# Reshaping a Minibinder for an HPr Family Phosphocarrier Protein

The binder covers a face of the target built largely from neighbouring strands, where oily and aromatic side chains sit among scattered charges. The target is an HPr family phosphocarrier protein from Clostridium, and the binder is a minibinder of 83 residues. Every structure and ranking here was computed, not measured, so any of them may be mistaken.

Target sequence: MIQNYVKINNKTGIHAIPATMITKVAREFEARISMFKSTDYCNACVSTDILSMNLVHGDELLLVAEGYDELQAIEEMKKLIESDFGI

Starting binder sequence: GLAYPMKMEDYLEEEDKEELKEVFPDDDDEFKAKILMAVIISGDTKKIKKMFNSKLFSSLSDEGKKFLIKFALKQKGVDLSNS

Computed backbone of the complex, before any changes:
């Protein structure tokens, strides 16, 4: 298992569109991918899980991945999550 | 940057790796335990204390909770009095 911290830089936080983009990217990897914030965690492949965390601008969370492509998964997920999601 | 992705297994002694599989025989429970171990390795004391109040931690067996408390004491020296 590999982990890194990520910060939500998108000014509007993680609403339905960013959550969908996160799930689509996460599903491209074999690795199991989760995010943890304070007392909550989610499956990065399930958009309703992501939305339930109420991730807002400036939140810091722990991104974790476990599988043969875990390094690529962390790198791509961190890049996406810390982006403005093209919006 | 200077922040590198951390491999959780590098923070486990061989005996702890064996115990992890015994305490969490289900792959889903093992994965959940590893998330919490990742919080312990990379978190400060405040984040670790919040983690112990998490739904994820509360969902573990008593044996699983004891394993994580022991792991936290080894890594951070956190005083987790259970008396």
């Amino acid at each position: 298992m590999i982990q890194n911290y990520v910060k939500i830089n998108n000014k509007t936080g993680i609403h339905a569109i960013p959550a969908t983009m996160i799930t689509k990217v996460a599903r491209e990897f074999e690795a199991r991918i989760s995010m943890f914030k304070s007392t909550d965690y989610c499956n990065a492949c399930v958009s309703t899980d992501i939305l339930s965390m109420n991730l807002v601008h400036g939140d810091e969370l722990l991104l974790v991945a476990e599988g043969y492509d875990e390094l690529q998964a962390i790198e791509e997920m961190k890049k996406l999550i810390e982006s403005d999601f093209g919006i | 940057g200077l922040a590198y992705p951390m491999k959780m297994e590098d923070y486990l002694e061989e005996e702890d790796k064996e115990e992890l599989k015994e305490v969490f025989p289900d792959d889903d429970d093992e994965f959940k335990a590893k998330i919490l171990m990742a919080v312990i390795i990379s978190g400060d004391t405040k984040k670790i204390k919040k983690m112990f109040n998490s739904k994820l931690f509360s969902s573990l067996s008593d044996e699983g909770k004891k394993f994580l408390i022991k792991f936290a004491l080894k890594q951070k020296g956190v005083d987790l009095s259970n008396s």

In the starting model, binder Phe31 lay at the centre of one patch, against target Met1, Arg32, Ser34 and Glu66. Binder Lys34 paired with target Glu66, Asp28 with target Arg32, and Lys47 with target Glu60. Binder Ile35, Val39, Met51 and Leu56 all packed against target Phe36. Along the target's first strand, binder Met6 and Met8 made backbone hydrogen bonds to Gln3 and Met1. This design was the first baseline.

## 1. Leucine 2 to proline

The first variant changed leucine 2, near the binder's start, to proline. It ranked better and became the baseline. Neither side chain had a steady target contact. Elsewhere, binder Ser42 gained a hydrogen bond to target Gln3, while Ile35 lost its packing on Val64. These contacts do not clearly explain the gain; proline's stiffer backbone may have helped.

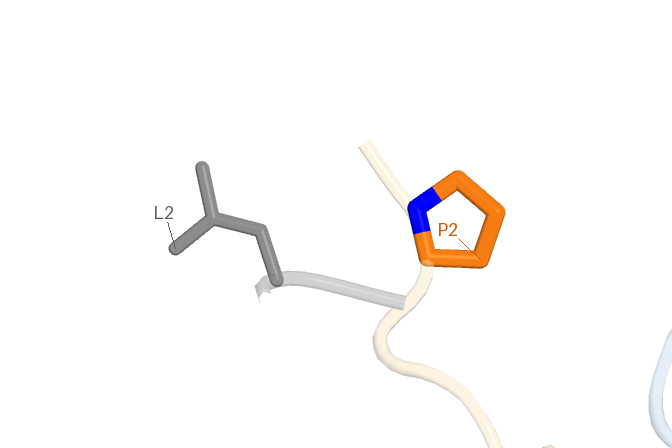
Leucine 2 to proline, with the old side chain in gray and the new one in orange; no target residue, which would be blue, is close enough to be drawn. The close-ups each come from a single predicted structure, whose polar contacts are dashed; the text goes by what most predictions agree on, which may be fewer bonds.

## 2. Proline 5 to leucine, methionine 6 to glutamate, phenylalanine 31 to glutamate, isoleucine 35 to glutamine

This variant carried four substitutions, two in the leading loop and two on helix 2. It ranked far worse, and the baseline stayed. Before the change, Pro5 packed on target Ile2 and Asn4, Met6 paired with Gln3, Phe31 covered Met1, Arg32, Ser34 and Glu66, and Ile35 packed on Phe36. Afterwards the model gave no placement worth trusting. Putting a negative charge at position 31, near target Glu66, probably hurt, but the set cannot be divided into separate effects.

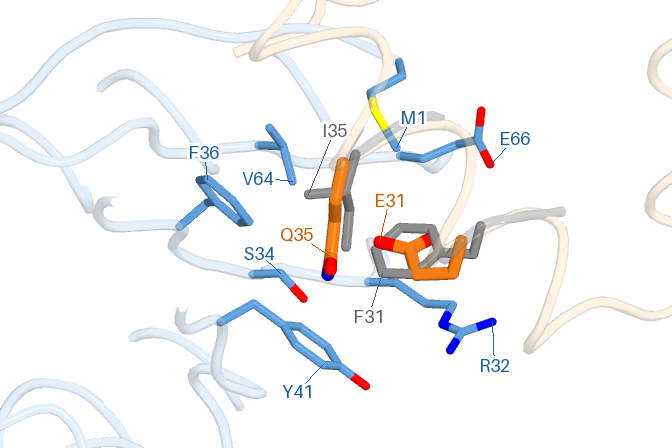
Phenylalanine 31 to glutamate and isoleucine 35 to glutamine, near target Met1, Arg32, Ser34, Phe36, Tyr41, Val64 and Glu66.

## 3. Proline 5 to serine

Here proline 5 alone became serine. The variant ranked worse, so the baseline was kept. Proline had packed on target Ile2 and Asn4; serine kept only Ile2. Binder Ala38 gained a backbone hydrogen bond to Gln3, but Ser42 lost one to Tyr5. The smaller, more polar side chain likely offered less packing.

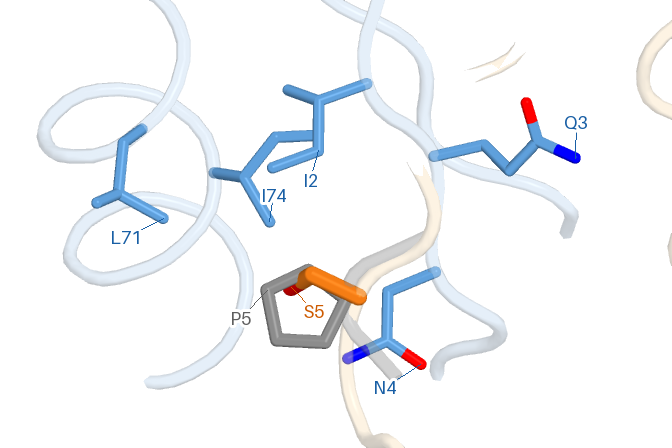
Proline 5 to serine, with target Ile2, Gln3, Asn4, Leu71 and Ile74.

## 4. Phenylalanine 57 to tyrosine

On helix 4, phenylalanine 57 gained a hydroxyl by becoming tyrosine. The ranking hardly moved, and the baseline was unchanged. Neither ring held a steady target contact. Around it, Met8, Phe31 and Lys32 picked up packing on target Gln3, Val64 and Tyr41, while Ser42 lost its hydrogen bonds to Gln3 and Tyr5 and Lys34 its packing on Glu66. These shifts may simply have offset one another.

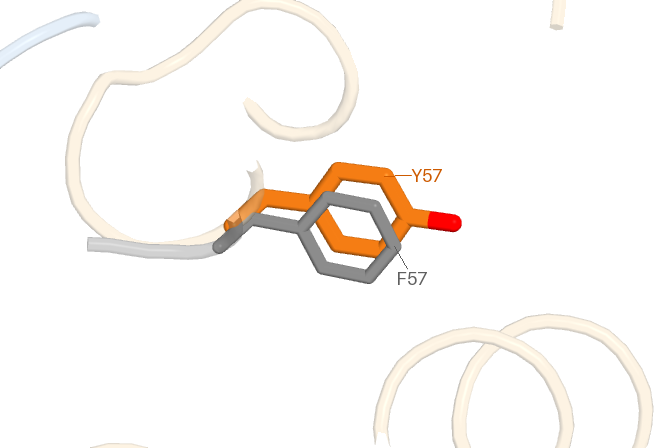
Phenylalanine 57 to tyrosine, with no target residue close enough to be drawn.

## 5. Lysine 47 to valine

Lysine 47, on helix 3, was replaced by valine. This variant ranked about level with the baseline, which stayed in place. Lysine had formed a salt bridge with target Glu60; valine, uncharged, made no steady contact. Ser42 also lost its hydrogen bond to Tyr5. The salt bridge therefore seemed to add little to the predicted ranking.

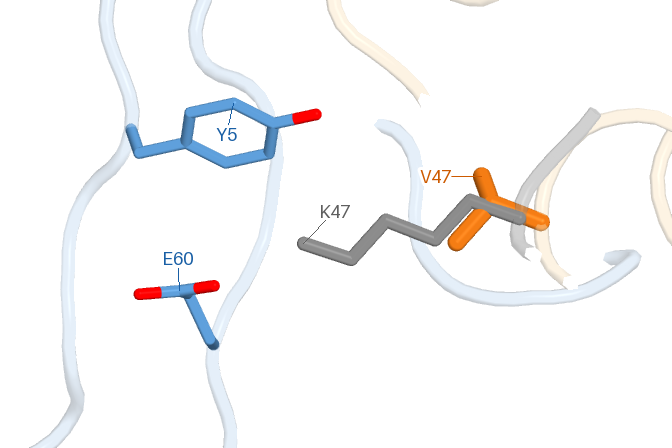
Lysine 47 to valine, with target Tyr5 and Glu60.

## 6. Proline 5 to serine, glutamate 30 to isoleucine, glycine 43 to serine, glutamate 63 to lysine

Serine returned at position 5, now alongside three other substitutions. Together they ranked better, and the variant became the baseline. Ser5 lost proline's packing on target Ile2 and Asn4. Ser43 made a hydrogen bond to target Tyr5, where glycine had only grazed it, and Ser42 gained packing on Leu62 but lost its bond to Gln3. Met6 kept a backbone hydrogen bond to Gln3, though not its former two-way backbone pairing or its packing. Positions 30 and 63 had no steady target contact before or after. The new polar group at 43 may have helped, but no variant isolated it; serine 5 alone had ranked worse on the earlier baseline.

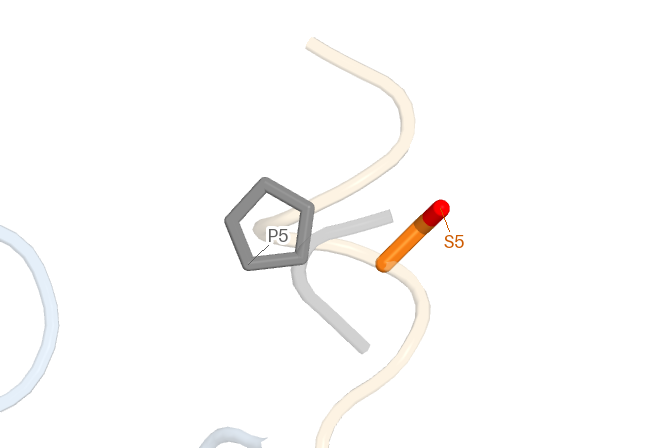
Proline 5 to serine within the four-substitution variant, with no target residue close enough to be drawn.

## 7. Lysine 34 to isoleucine

Lysine 34, on helix 2, was changed to isoleucine. The variant ranked far worse, and the baseline held. Lysine had packed on target Met1 and Glu66 and formed a salt bridge with Glu66. With isoleucine, no dependable pose emerged. An oily side chain cannot answer the glutamate's negative charge, which is the likely reason.

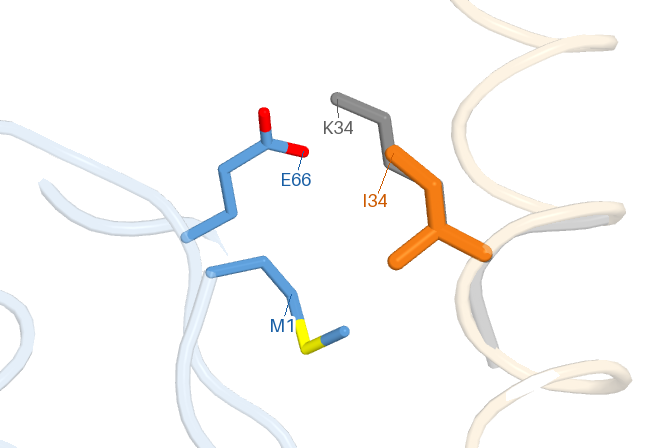
Lysine 34 to isoleucine, with target Met1 and Glu66.

## 8. Alanine 3 to tryptophan, aspartate 27 to tyrosine, lysine 32 to phenylalanine, asparagine 53 to serine

Three of these four substitutions brought in large aromatic rings. The variant ranked far worse and was not carried forward. The original residues had done little at the interface: Asp27, Lys32 and Asn53 only brushed target Arg32, Tyr41 and Thr39, and Ala3 had no steady contact. The model lost confidence in where the binder sat. Added bulk may have been disruptive, but the contacts do not show which change mattered.

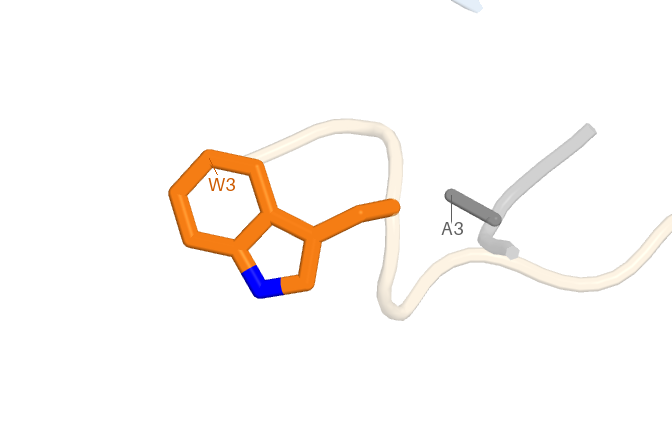
Alanine 3 to tryptophan, with no target residue close enough to be drawn.

## 9. Isoleucine 41 to serine

On helix 2, isoleucine 41 became serine. It ranked far worse, leaving the baseline as it was. Isoleucine had merely skimmed target Gln3, and serine touched nothing steadily. Ile35 gained packing on Val64 and Ser42 a hydrogen bond to Tyr5, but Met6 lost its bond to Gln3, Lys7 its salt bridge with Glu70, and Glu9 its packing on Met1. So little direct contact cannot account for so large a drop; isoleucine's oily side chain may have supported the binder's own fold.

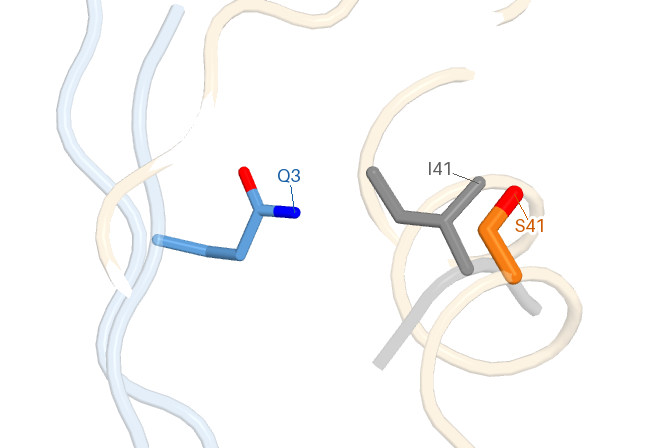
Isoleucine 41 to serine, with target Gln3.

## 10. Leucine 56 to arginine

Leucine 56, on helix 4, gave way to arginine. The variant ranked better and became the baseline. Leucine had packed on target Phe36 and Tyr41. Arginine gave up Phe36 but stayed against Tyr41, packed on Asp40, formed a salt bridge with it and made a hydrogen bond to Tyr41's backbone. Nearby, Lys32 and Leu36 also came to pack on Tyr41. Positive charge beside Asp40 is the likeliest benefit.

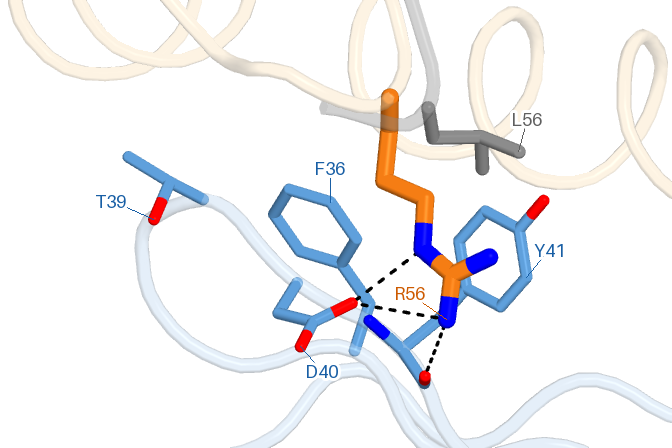
Leucine 56 to arginine, with target Phe36, Thr39, Asp40 and Tyr41.

## 11. Alanine 3 to serine, glutamate 9 to glutamine, isoleucine 35 to leucine, valine 39 to alanine

This variant combined two loop substitutions with two on helix 2. It ranked worse, and the baseline remained. Ser3 gained a hydrogen bond to target Asn4. Gln9 kept its bond to Met1's backbone but lost packing there, while removing a negative charge near Glu66. Leu35 exchanged Phe36 for Val64, and Ala39 kept Phe36 but lost Leu62. Lys7 also lost its salt bridge with Glu70. Trimming valine to alanine may have cost oily packing, though the four effects were not separated.

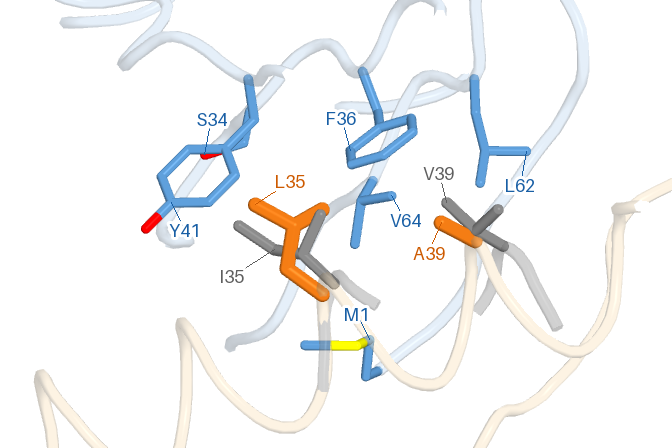
Isoleucine 35 to leucine and valine 39 to alanine, with target Met1, Ser34, Phe36, Tyr41, Leu62 and Val64.

## 12. Methionine 6 to glutamine, lysine 32 to asparagine, alanine 38 to isoleucine, serine 42 to tyrosine

Four substitutions were made together, two of them enlarging side chains on helix 2. The result ranked far worse, so the baseline stood. Previously Met6 and Ala38 met target Gln3, Lys32 packed on Tyr41, and Ser42 sat against Tyr5 and Leu62. No reliable arrangement replaced them. Extra bulk at 38 and 42 could have crowded the surface, but the combination leaves the cause open.

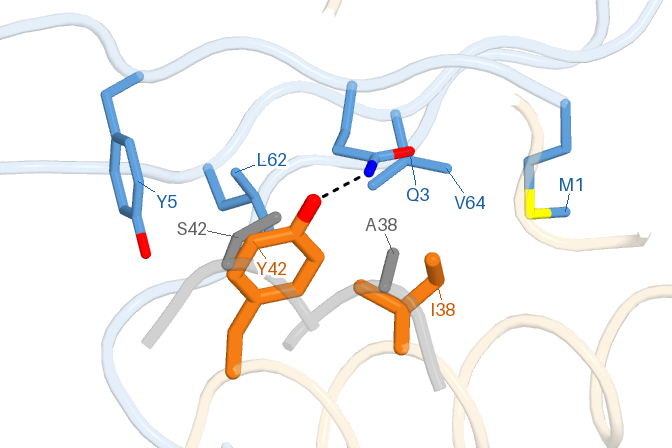
Alanine 38 to isoleucine and serine 42 to tyrosine, with target Met1, Gln3, Tyr5, Leu62 and Val64.

## 13. Phenylalanine 31 to glutamate

This time phenylalanine 31 was changed to glutamate by itself. The variant ranked far worse, and the baseline was retained. The aromatic ring had packed on target Met1, Arg32, Ser34 and Glu66; with glutamate the predicted pose was no longer credible. Arg32 might have welcomed the negative charge, but losing the ring and facing Glu66 probably outweighed that.

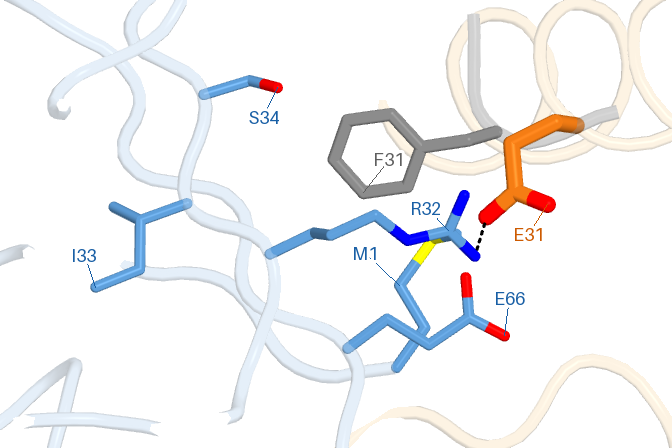
Phenylalanine 31 to glutamate, with target Met1, Arg32, Ile33, Ser34 and Glu66.

## 14. Alanine 38 to lysine

Alanine 38, on helix 2, was exchanged for lysine. It ranked far worse, and the baseline did not change. Alanine had packed on target Gln3, whereas the lysine version yielded no trustworthy pose. A long, charged side chain was probably too large for this close contact.

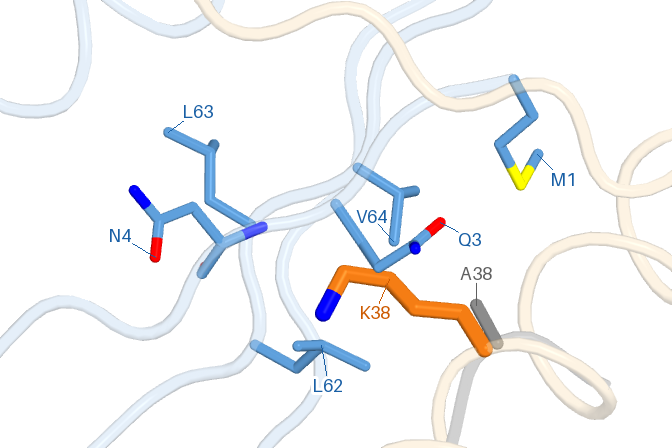
Alanine 38 to lysine, with target Met1, Gln3, Asn4, Leu62, Leu63 and Val64.

## 15. Lysine 7 to arginine

Lysine 7, in the leading loop, became arginine, keeping its positive charge. The two designs ranked about equally, and the baseline stayed. Arginine preserved the salt bridge with target Glu70 and added packing on Ile2. The unchanged charge fits the flat result, with the extra packing adding no visible advantage.

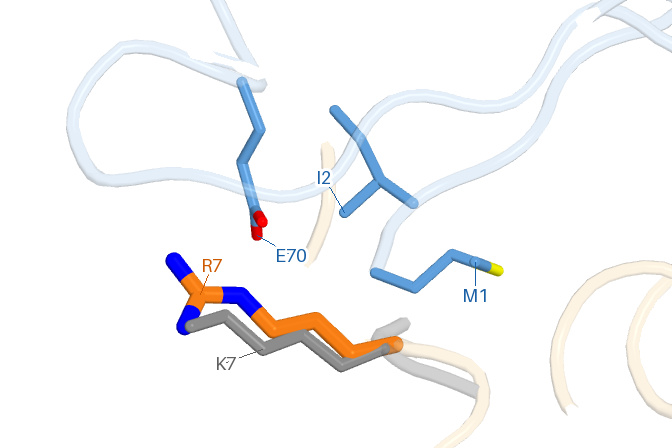
Lysine 7 to arginine, with target Met1, Ile2 and Glu70.

## 16. Serine 42 to alanine

Serine 42 lost its hydroxyl in a change to alanine. The ranking was essentially the same, and the baseline was kept. Both residues packed on target Tyr5 and Leu62, and both made the hydrogen bond to Tyr5 through their own backbone, so the hydroxyl was probably not essential. Met6 lost its backbone bond to Gln3.

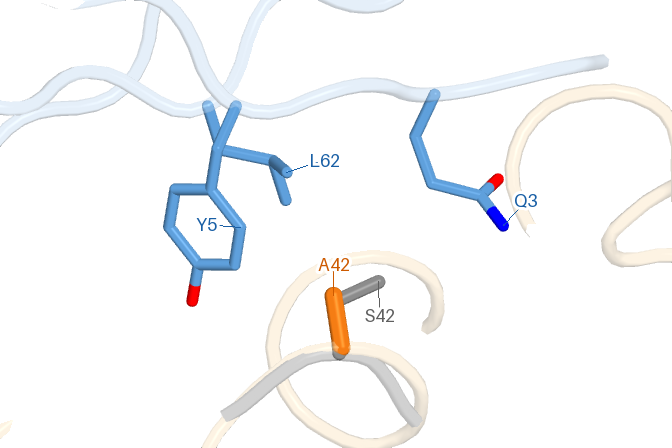
Serine 42 to alanine, with target Gln3, Tyr5 and Leu62.

## What this target wants from a binder

The best design overall was the variant with arginine 56, which also carried proline 2, serine 5, isoleucine 30, serine 43 and lysine 63. It was predicted to rank far better than the start.

Final binder sequence: GPAYSMKMEDYLEEEDKEELKEVFPDDDDIFKAKILMAVIISSDTKKIKKMFNSKRFSSLSDKGKKFLIKFALKQKGVDLSNS

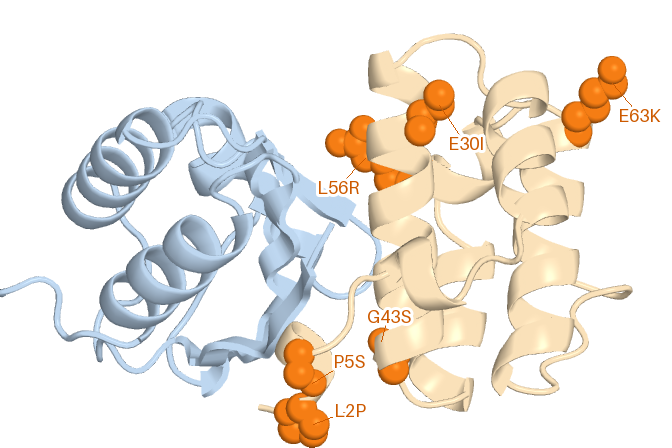
The whole final complex, with the target pale blue, the binder pale orange and the side chains that differ from the start shown as orange spheres.

The predictions favored a helix 2 that sets an aromatic ring at position 31 against target Met1, Arg32 and Ser34, and a positive charge at 34 facing Glu66. Glutamate at 31 and isoleucine at 34 each ranked far worse alone. Position 38 favored small alanine over lysine, and position 41 favored oily isoleucine over serine despite its slight target contact. Oily residues at 35 and 39 suited the patch around target Phe36, though their replacements were tested only in groups.

At position 56, arginine was favored beside target Asp40 and Tyr41. Other places were more forgiving: lysine 47 could lose its charge, lysine 7 could become arginine, and serine 42 could become alanine with little predicted change. Serine 43 remains promising but unproven, having arrived with three other substitutions. The predictions advise against negative charge at 31, loss of positive charge at 34, and bulk at 38.